Side-chain changes in a helical minibinder against a Planctomycetota acyltransferase

The binder covered a long stretch of the acyltransferase's surface, running from a hydrophobic helical patch, across loops bearing aromatic and charged side chains, to strands near the C-terminus. It was a 65-residue minibinder made of two helices joined by a loop. All structures and binding effects described here came from a prediction model, and none from an experiment.

Target sequence: MFTIAVLPRLGMYLAGRYCLGPRAFGAASESIARVPGLRGIYLRQAFYARTLARCGRDVSFGWQSVFSMTEAEVGDRVYIGRFCSIGFARIEDEVMLADGVQILSGGQEHLRESTDKTMHQQAQVYSRVTIGRGAWIGAGAVVMKDVGPGAIVGAGAVVTKPVPAGALVAGVPATVRKQSIKDREE

Starting binder sequence: MSKKELEKLKDKLKKQLKKKYPKSIKRLEELAKDDKDGDPEFYEVVKEQLKDQVEKKLEKLDESL

This is the structural model for those sequences.
């Protein structure tokens, strides 16, 4: 059953990529996200193992969670909750994304430095967002900047600045509530 | 994929969740202990969010197939 279900979706993606280019991945990702339960998790593991730049082992791809770019990377034993939206991201091993997490392509810092460019010229630059090993991203959080290893992002937080390793951040915009001290290494 | 293979996947995912959760709780407790002037209720809310997420997912995995 699962092998049969994966093959048609892979076939549709490949055919769509030939006809429509990179946009076919987004549609295929949305299609396979609709399969519920353990069968859905297994199906998404098989699909993303063959389409993402990196897909580690034992990833839980939650129901209705989507990727927009094949350049995304997912490490081993990553948990992705339901209704997540993931752009140009590197999600390291053992990261947990709760339900409704959005990982955006990050700020367009290059666009700010370029000033006065037209909207068309600026739209093609994306920054990768890295979520460090073992980080926990709370439900409904929006992440636009890197999150360090072991950090905890509170539910509903909007991360607009890099989160230090081991830190707890919360709020809109997110601020550090407590930090695991890199200073301890002094 | 047979029902036996789905059961293996379920067990593996449950083990991963059960391993991750205590580490994260211990981390929060360490941060709270170091934050003497902070709001202890805030750390309890964050711990409850993590607990709720894990418990709901474990329950849902048990109910699958």
């Amino acid at each position: 059953m699962f092998t049969i279900a994966v093959l048609p979706r892979l076939g549709m993606y490949l055919a769509g990529r030939y006809c429509l280019g990179p946009r076919a991945f987004g549609a295929a990702s949305e299609s396979i996200a609709r399969v519920p339960g353990l069968r859905g998790i297994y199906l998404r593991q098989a699909f993303y193992a063959r389409t993402l730049a990196r897909c580690g082992r034992d990833v839980s791809f939650g129901w209705q969670s989507v990727f927009s770019m094949t350049e995304a990377e997912v490490g081993d034993r990553v948990y992705i909750g339901r209704f997540c939206s993931i752009g140009f991201a590197r999600i390291e091993d053992e990261v947990m994304l709760a339900d409704g997490v959005q990982i955006l392509s990050g700020g367009q810092e290059h666009l700010r430095e370029s000033t006065d460019k037209t909207m068309h010229q600026q739209a093609q630059v994306y920054s990768r967002v890295t979520i460090g090993r073992g980080a926990w991203i709370g439900a409904g959080a929006v992440v636009m900047k890197d999150v360090g290893p072991g950090a905890i992002v509170g539910a509903g937080a909007v991360v607009t600045k890099p989160v230090p390793a081991g830190a707890l951040v919360a709020g809109v915009p997110a601020t550090v509530r407590k930090q695991s001290i890199k200073d301890r290494e002094e | 994929m047979s029902k036996k293979e789905l059961e293996k996947l379920k067990d593996k995912l449950k083990k991963q969740l059960k391993k991750k959760y205590p580490k994260s709780i211990k981390r929060l407790e360490e941060l709270a202990k170091d934050d003497k002037d902070g709001d202890p209720e805030f750390y309890e809310v964050v711990k409850e969010q993590l607990k709720d997420q894990v418990e709901k997912k474990l329950e849902k995995l048990d109910e699958s197939l």

At the start, the binder's first helix laid L9 and L13 against the target's L38, I41 and Y42, L17 against Y79 and M96, and L28 against I152 and L168. Its second helix brought F42 and Y43 to the target's L168, and L50, Q53 and V54 to W136. Each round altered the parent, meaning the best design up to that point, and was compared with it. Every change refers to a binder residue.

Round 1 combined L31→A and V54→D, and the calculation strongly disfavored the pair. In the parent, L31 on the first helix had rested against the target's K178, and V54 on the second against W136. The variant could not be placed on the target with confidence, so its contacts were unknown. Alanine probably gave up nonpolar contact, while aspartate may have put a poorly solvated charge beside the indole ring. Their effects could not be separated, and neither was kept.

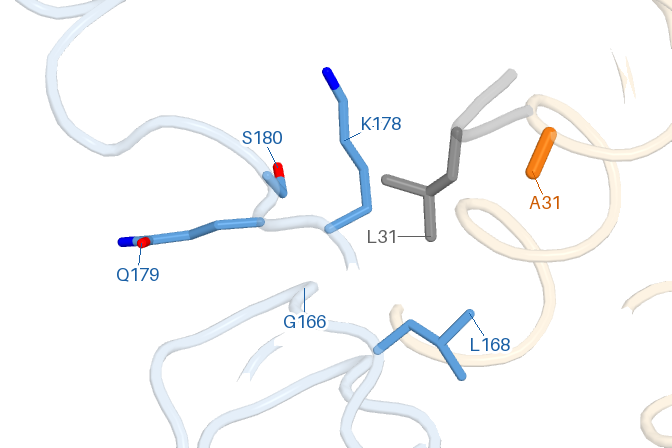
L31→A, laid onto the parent's pose near target G166, L168 and K178, with the old side chain gray, the new one orange and target residues blue. Only one of the repeated predictions is pictured each time, with dashes for its possible hydrogen bonds; the text counts only contacts that most of the models share.

Round 2 made F42→T and K57→R, both on the second helix, and came out about level by the score. F42 had lain against the target's L168, A170 and R177, whereas the small threonine held no lasting contact. K57 had touched Y79 and formed a salt bridge with D99, close to the like charge of R82; arginine only grazed I41, S60 and R82. Meanwhile binder R27, V46 and Q49 picked up contacts with target I152, L168 and A155, respectively, which may have offset the losses. The parent was retained.

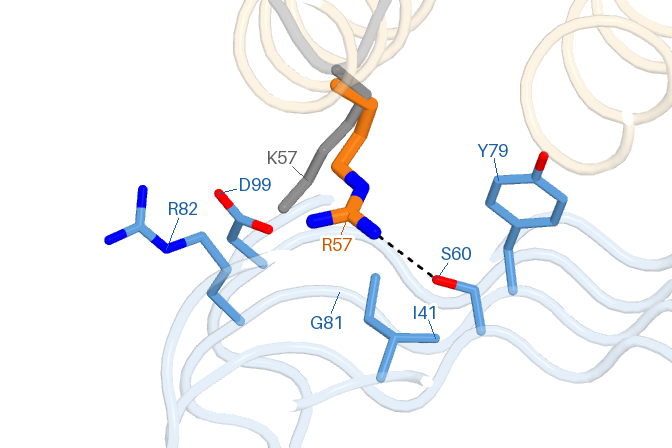
K57→R with target I41, S60, Y79, R82 and D99.

In round 3, L6→E with K57→S was superior by the score. L6, early in the first helix, had leaned on the target's L38 and R39, and glutamate merely brushed L38. Serine at 57 gave up the salt bridge to D99, but kept touching Y79, added a hydrogen bond to it and no longer held a positive charge near R82. Binder R27, L31 and Q49 also gained contacts. Relief of repulsion was a plausible contributor, though neither change was tested alone. Both were carried forward.

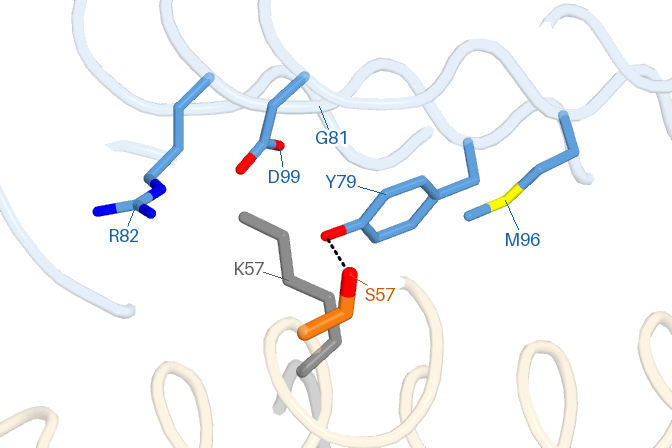
K57→S with target Y79, R82, M96 and D99.

Round 4 tried R27→Q, which the calculation neither favored nor disfavored. On the first helix, arginine had touched the target's I152, hydrogen-bonded to the backbone of G166 and paired with D183. Glutamine lost the salt bridge but kept the I152 contact and bonded to the backbones of both G150 and G166. A neutral hydrogen-bond donor apparently served as well as a charged one. R27 stayed.

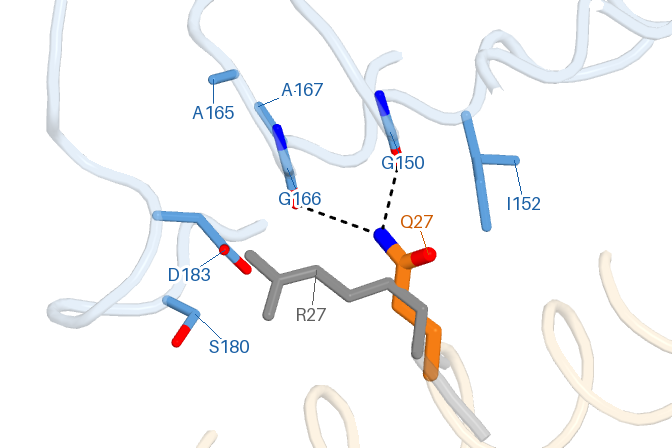
R27→Q with target G150, I152, G166 and D183.

S24→V and F42→H, made together in round 5, were far inferior by the score. S24 on the first helix had sat against the target's W136, and F42 against L168, A170 and R177. No reliable bound arrangement emerged for the variant. Since threonine at 42 had been tolerated in round 2, suspicion fell on the branched valine crowding W136, but histidine could have brought its own penalty among nonpolar neighbors. Both changes were dropped.

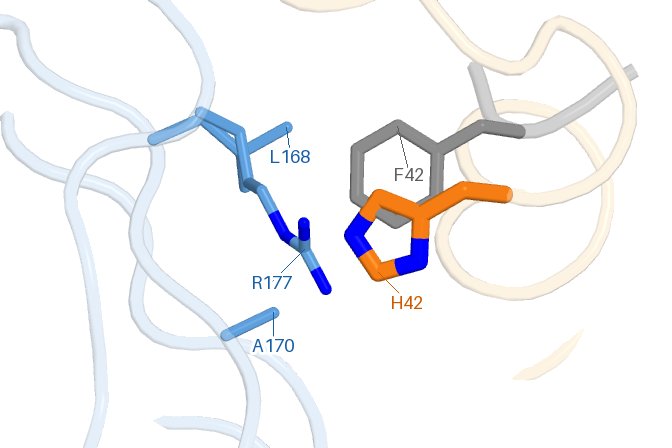
F42→H with target L168, A170 and R177.

Round 6 introduced K19→E, and the calculation favored it. Neither lysine nor glutamate at this first-helix position touched the target consistently. Binder K20 traded a backbone hydrogen bond to target E94 for a packing contact, and S57 lost its hydrogen bond to Y79, so the contacts did not explain the gain. An acid may have eased repulsion within this lysine-rich helix. The variant became the parent.

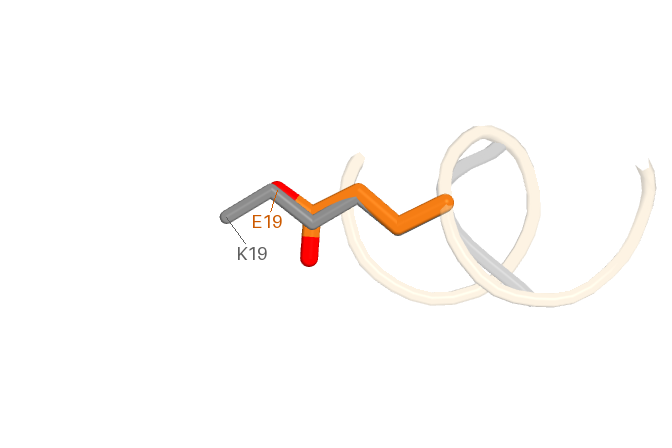
K19→E, with no target residue near enough to be drawn.

Round 7 tested L13→Y, which proved inferior by the score. Leucine had fitted against the target's I41 and S60 from the first helix. Tyrosine kept these partners, reached V59 and hydrogen-bonded to Q45, while binder M1 lost contact with target Y42. The added contacts did not account for the decline; possibly the ring was too bulky for a space suited to leucine. L13 was retained.

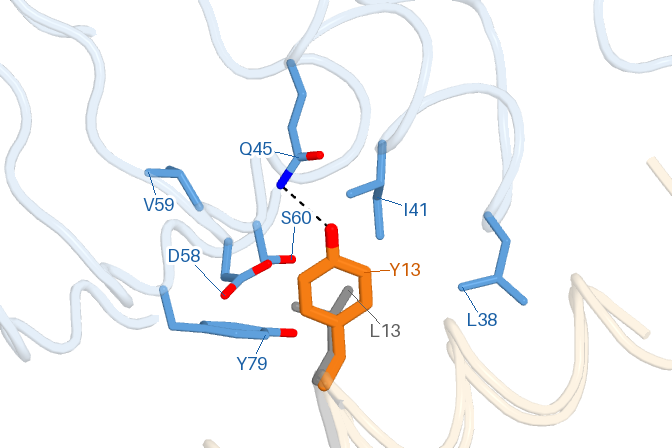
L13→Y with target I41, Q45, V59 and S60.

In round 8, K60→Y was favored by the calculation. Late in the second helix, lysine had lain against the target's R82, placing positive charges side by side. Tyrosine kept the R82 contact without the charge, met W63 and hydrogen-bonded to the backbone of G37. An aromatic ring can pack well with both tryptophan and arginine, so the gain probably reflected better packing as well as less repulsion. Y60 was carried forward.

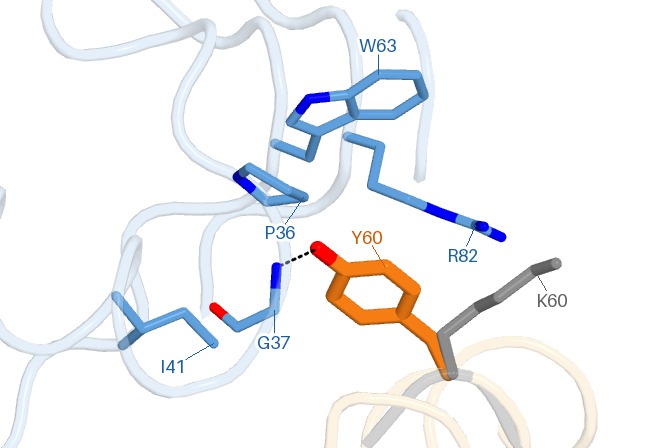
K60→Y with target G37, W63 and R82.

Round 9 paired K23→R with Q53→D, giving a design superior by the score. K23 on the first helix had had no stable partner, whereas arginine formed a salt bridge with the target's E94. Q53 on the second helix had touched A98 and W136 and hydrogen-bonded to D99. The shorter aspartate let go of D99, stayed against A98 and W136, and hydrogen-bonded to W136. Elsewhere, binder E19 now paired with target R77, V54 left W136 and Y60 lost its bond to G37. Either change could have supplied the benefit, and both passed into the new parent.

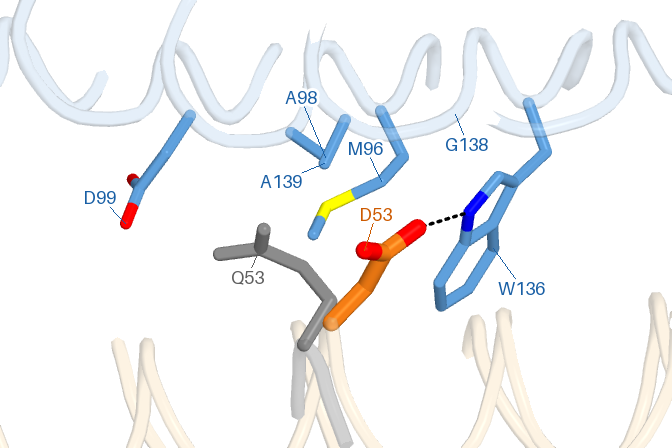
Q53→D with target A98, D99 and W136.

Round 10 made R27→Q on this parent, and the score was essentially unchanged. Like arginine, glutamine touched the target's I152 and bonded to the backbone of G166, and it added a hydrogen bond to D183. Binder E19 lost its salt bridge to R77, while K20 was no longer close to that like charge. As in round 4, position 27 did not seem to need a charge. The parent stood.

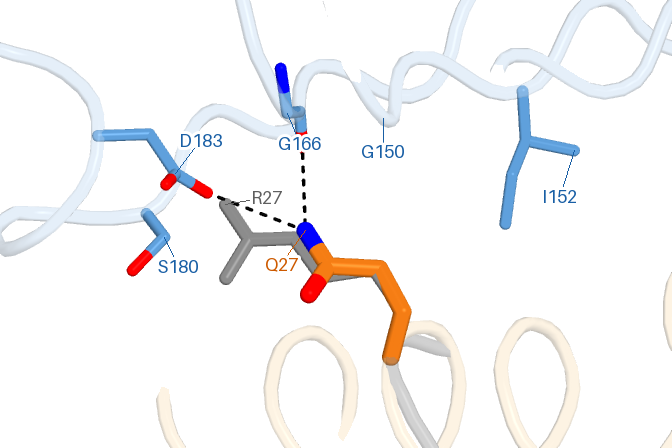
R27→Q with target I152, G166 and D183.

The calculation was indifferent to D34→E in round 11. At the end of the first helix, D34 had used its backbone to hydrogen-bond to the target's K178. Glutamate preserved that bond and added one to S180. A backbone interaction can survive a side-chain swap, and the extra bond, probably exposed to water, brought no evident benefit. D34 was kept.

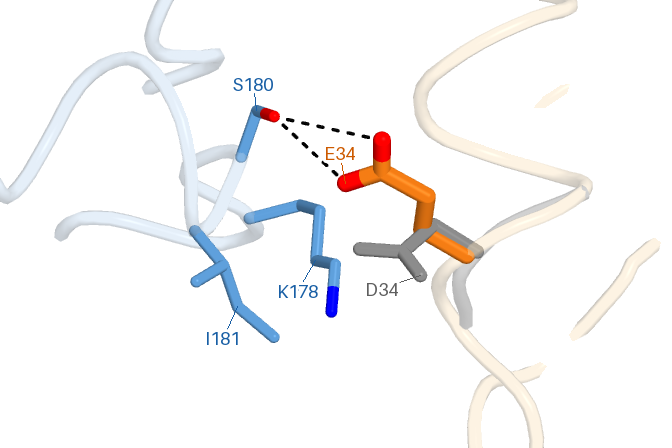
D34→E with target K178 and S180.

Round 12 joined L13→Y to K20→L and was disfavored by the calculation. Tyrosine again extended beyond the target's I41 and S60, touching D58 and V59 and hydrogen-bonding to Q45 and the V59 backbone. K20 on the first helix had formed a salt bridge with E94 and a hydrogen bond to the backbone of R77; leucine kept only a packing contact with E94. Because the tyrosine had been disfavored by itself, the cost of losing the lysine remained uncertain. Neither change was adopted.

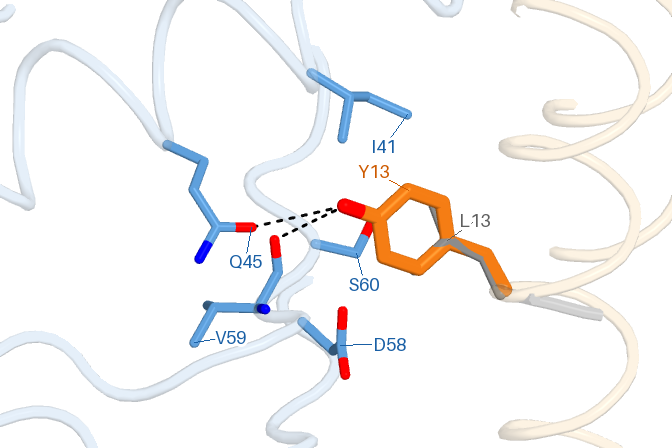
L13→Y with target I41, Q45, D58, V59 and S60.

In round 13, L50→M scored about the same as the parent. Leucine, midway along the second helix, had rested on the target's W136, and methionine reached both W136 and I152. Binder D53, however, lost its hold on W136 and bonded to the backbone of A139. Either hydrophobic side chain appeared to suit the site, and L50 stayed.

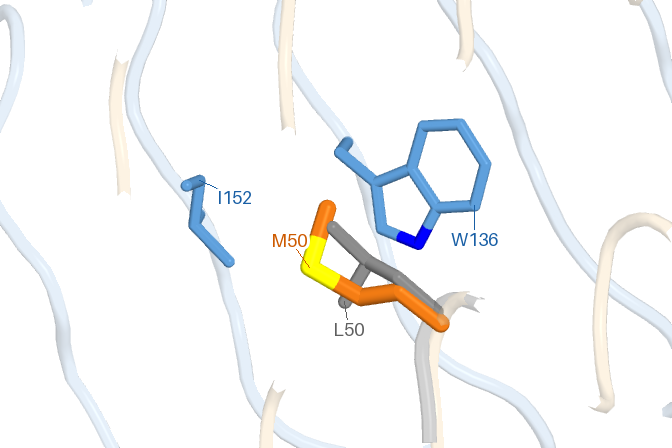
L50→M with target W136 and I152.

Round 14 made Y43→K, which was heavily disfavored by the calculation. Tyrosine, early in the second helix, had covered the target's L168. Lysine found no persistent partner, and binder R27 lost contact with I152. The change probably uncovered a hydrophobic patch, and may also have brought an unwelcome positive charge toward the target's R177 and K178. It was discarded.

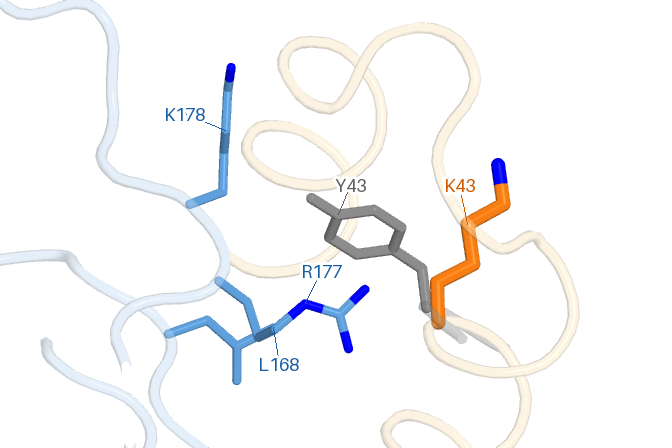
Y43→K with target L168, R177 and K178.

Y43→W, in round 15, was neither superior nor inferior by the score. Tryptophan preserved the tyrosine's contact with the target's L168 and also touched K178, while binder F42 lost contact with A170. Set beside the lysine result, this suggested that a large ring over L168 mattered, with no advantage from enlarging it. Y43 was retained.

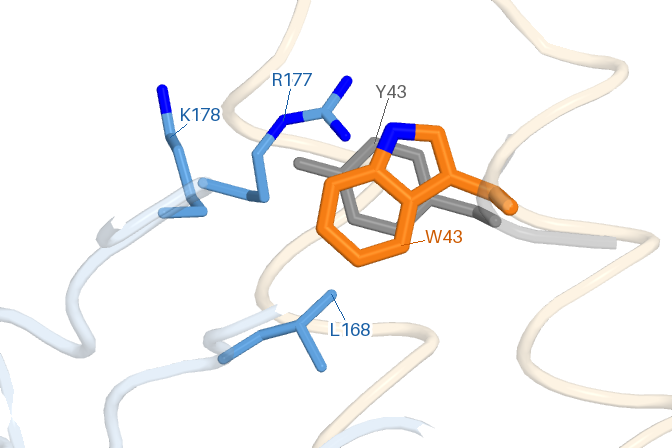
Y43→W with target L168, R177 and K178.

The best design overall was the one from round 9, carrying L6→E, K19→E, K23→R, Q53→D, K57→S and K60→Y. It was far superior to the starting binder by the score, and its interface was predicted with confidence.

Final binder sequence: MSKKEEEKLKDKLKKQLKEKYPRSIKRLEELAKDDKDGDPEFYEVVKEQLKDDVEKSLEYLDESL

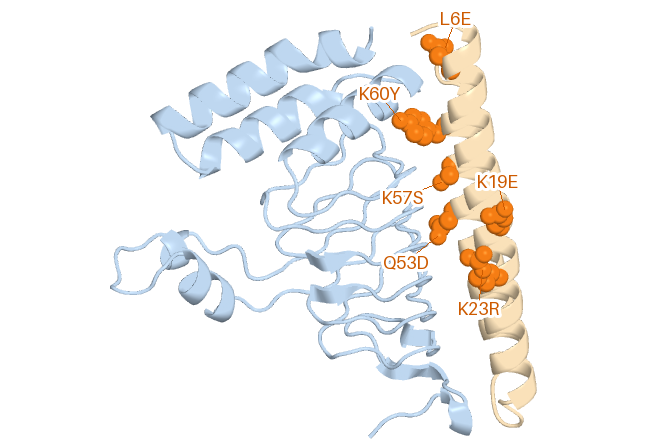
The whole final complex, with the target pale blue, the binder pale orange and side chains that differ from the start shown as orange spheres.

The predictions favored a binder that covered this target's nonpolar patches with well-fitted side chains. They preferred leucine to tyrosine at binder position 13 against target I41, accepted leucine or methionine at 50 against W136, and called for an aromatic residue at 43 over L168. Binder L9, L17 and L28 supported this hydrophobic face throughout but were never varied. Beside the target's R82 and W63, the calculation favored tyrosine at 60, and position 27 did equally well with arginine or glutamine bonding to the G166 backbone. Glutamate at 19 helped for unclear reasons. Serine at 57 by target Y79, glutamate at 6, arginine at 23 facing E94 and aspartate at 53 by W136 were favored only as members of pairs.

The predictions argued against lysine at binder positions 43 and 60 and tyrosine at 13, and against the combinations L31→A with V54→D and S24→V with F42→H, each of which altered a neighbor of the target's W136. Extra hydrogen bonds alone were no reliable route to stronger predicted binding.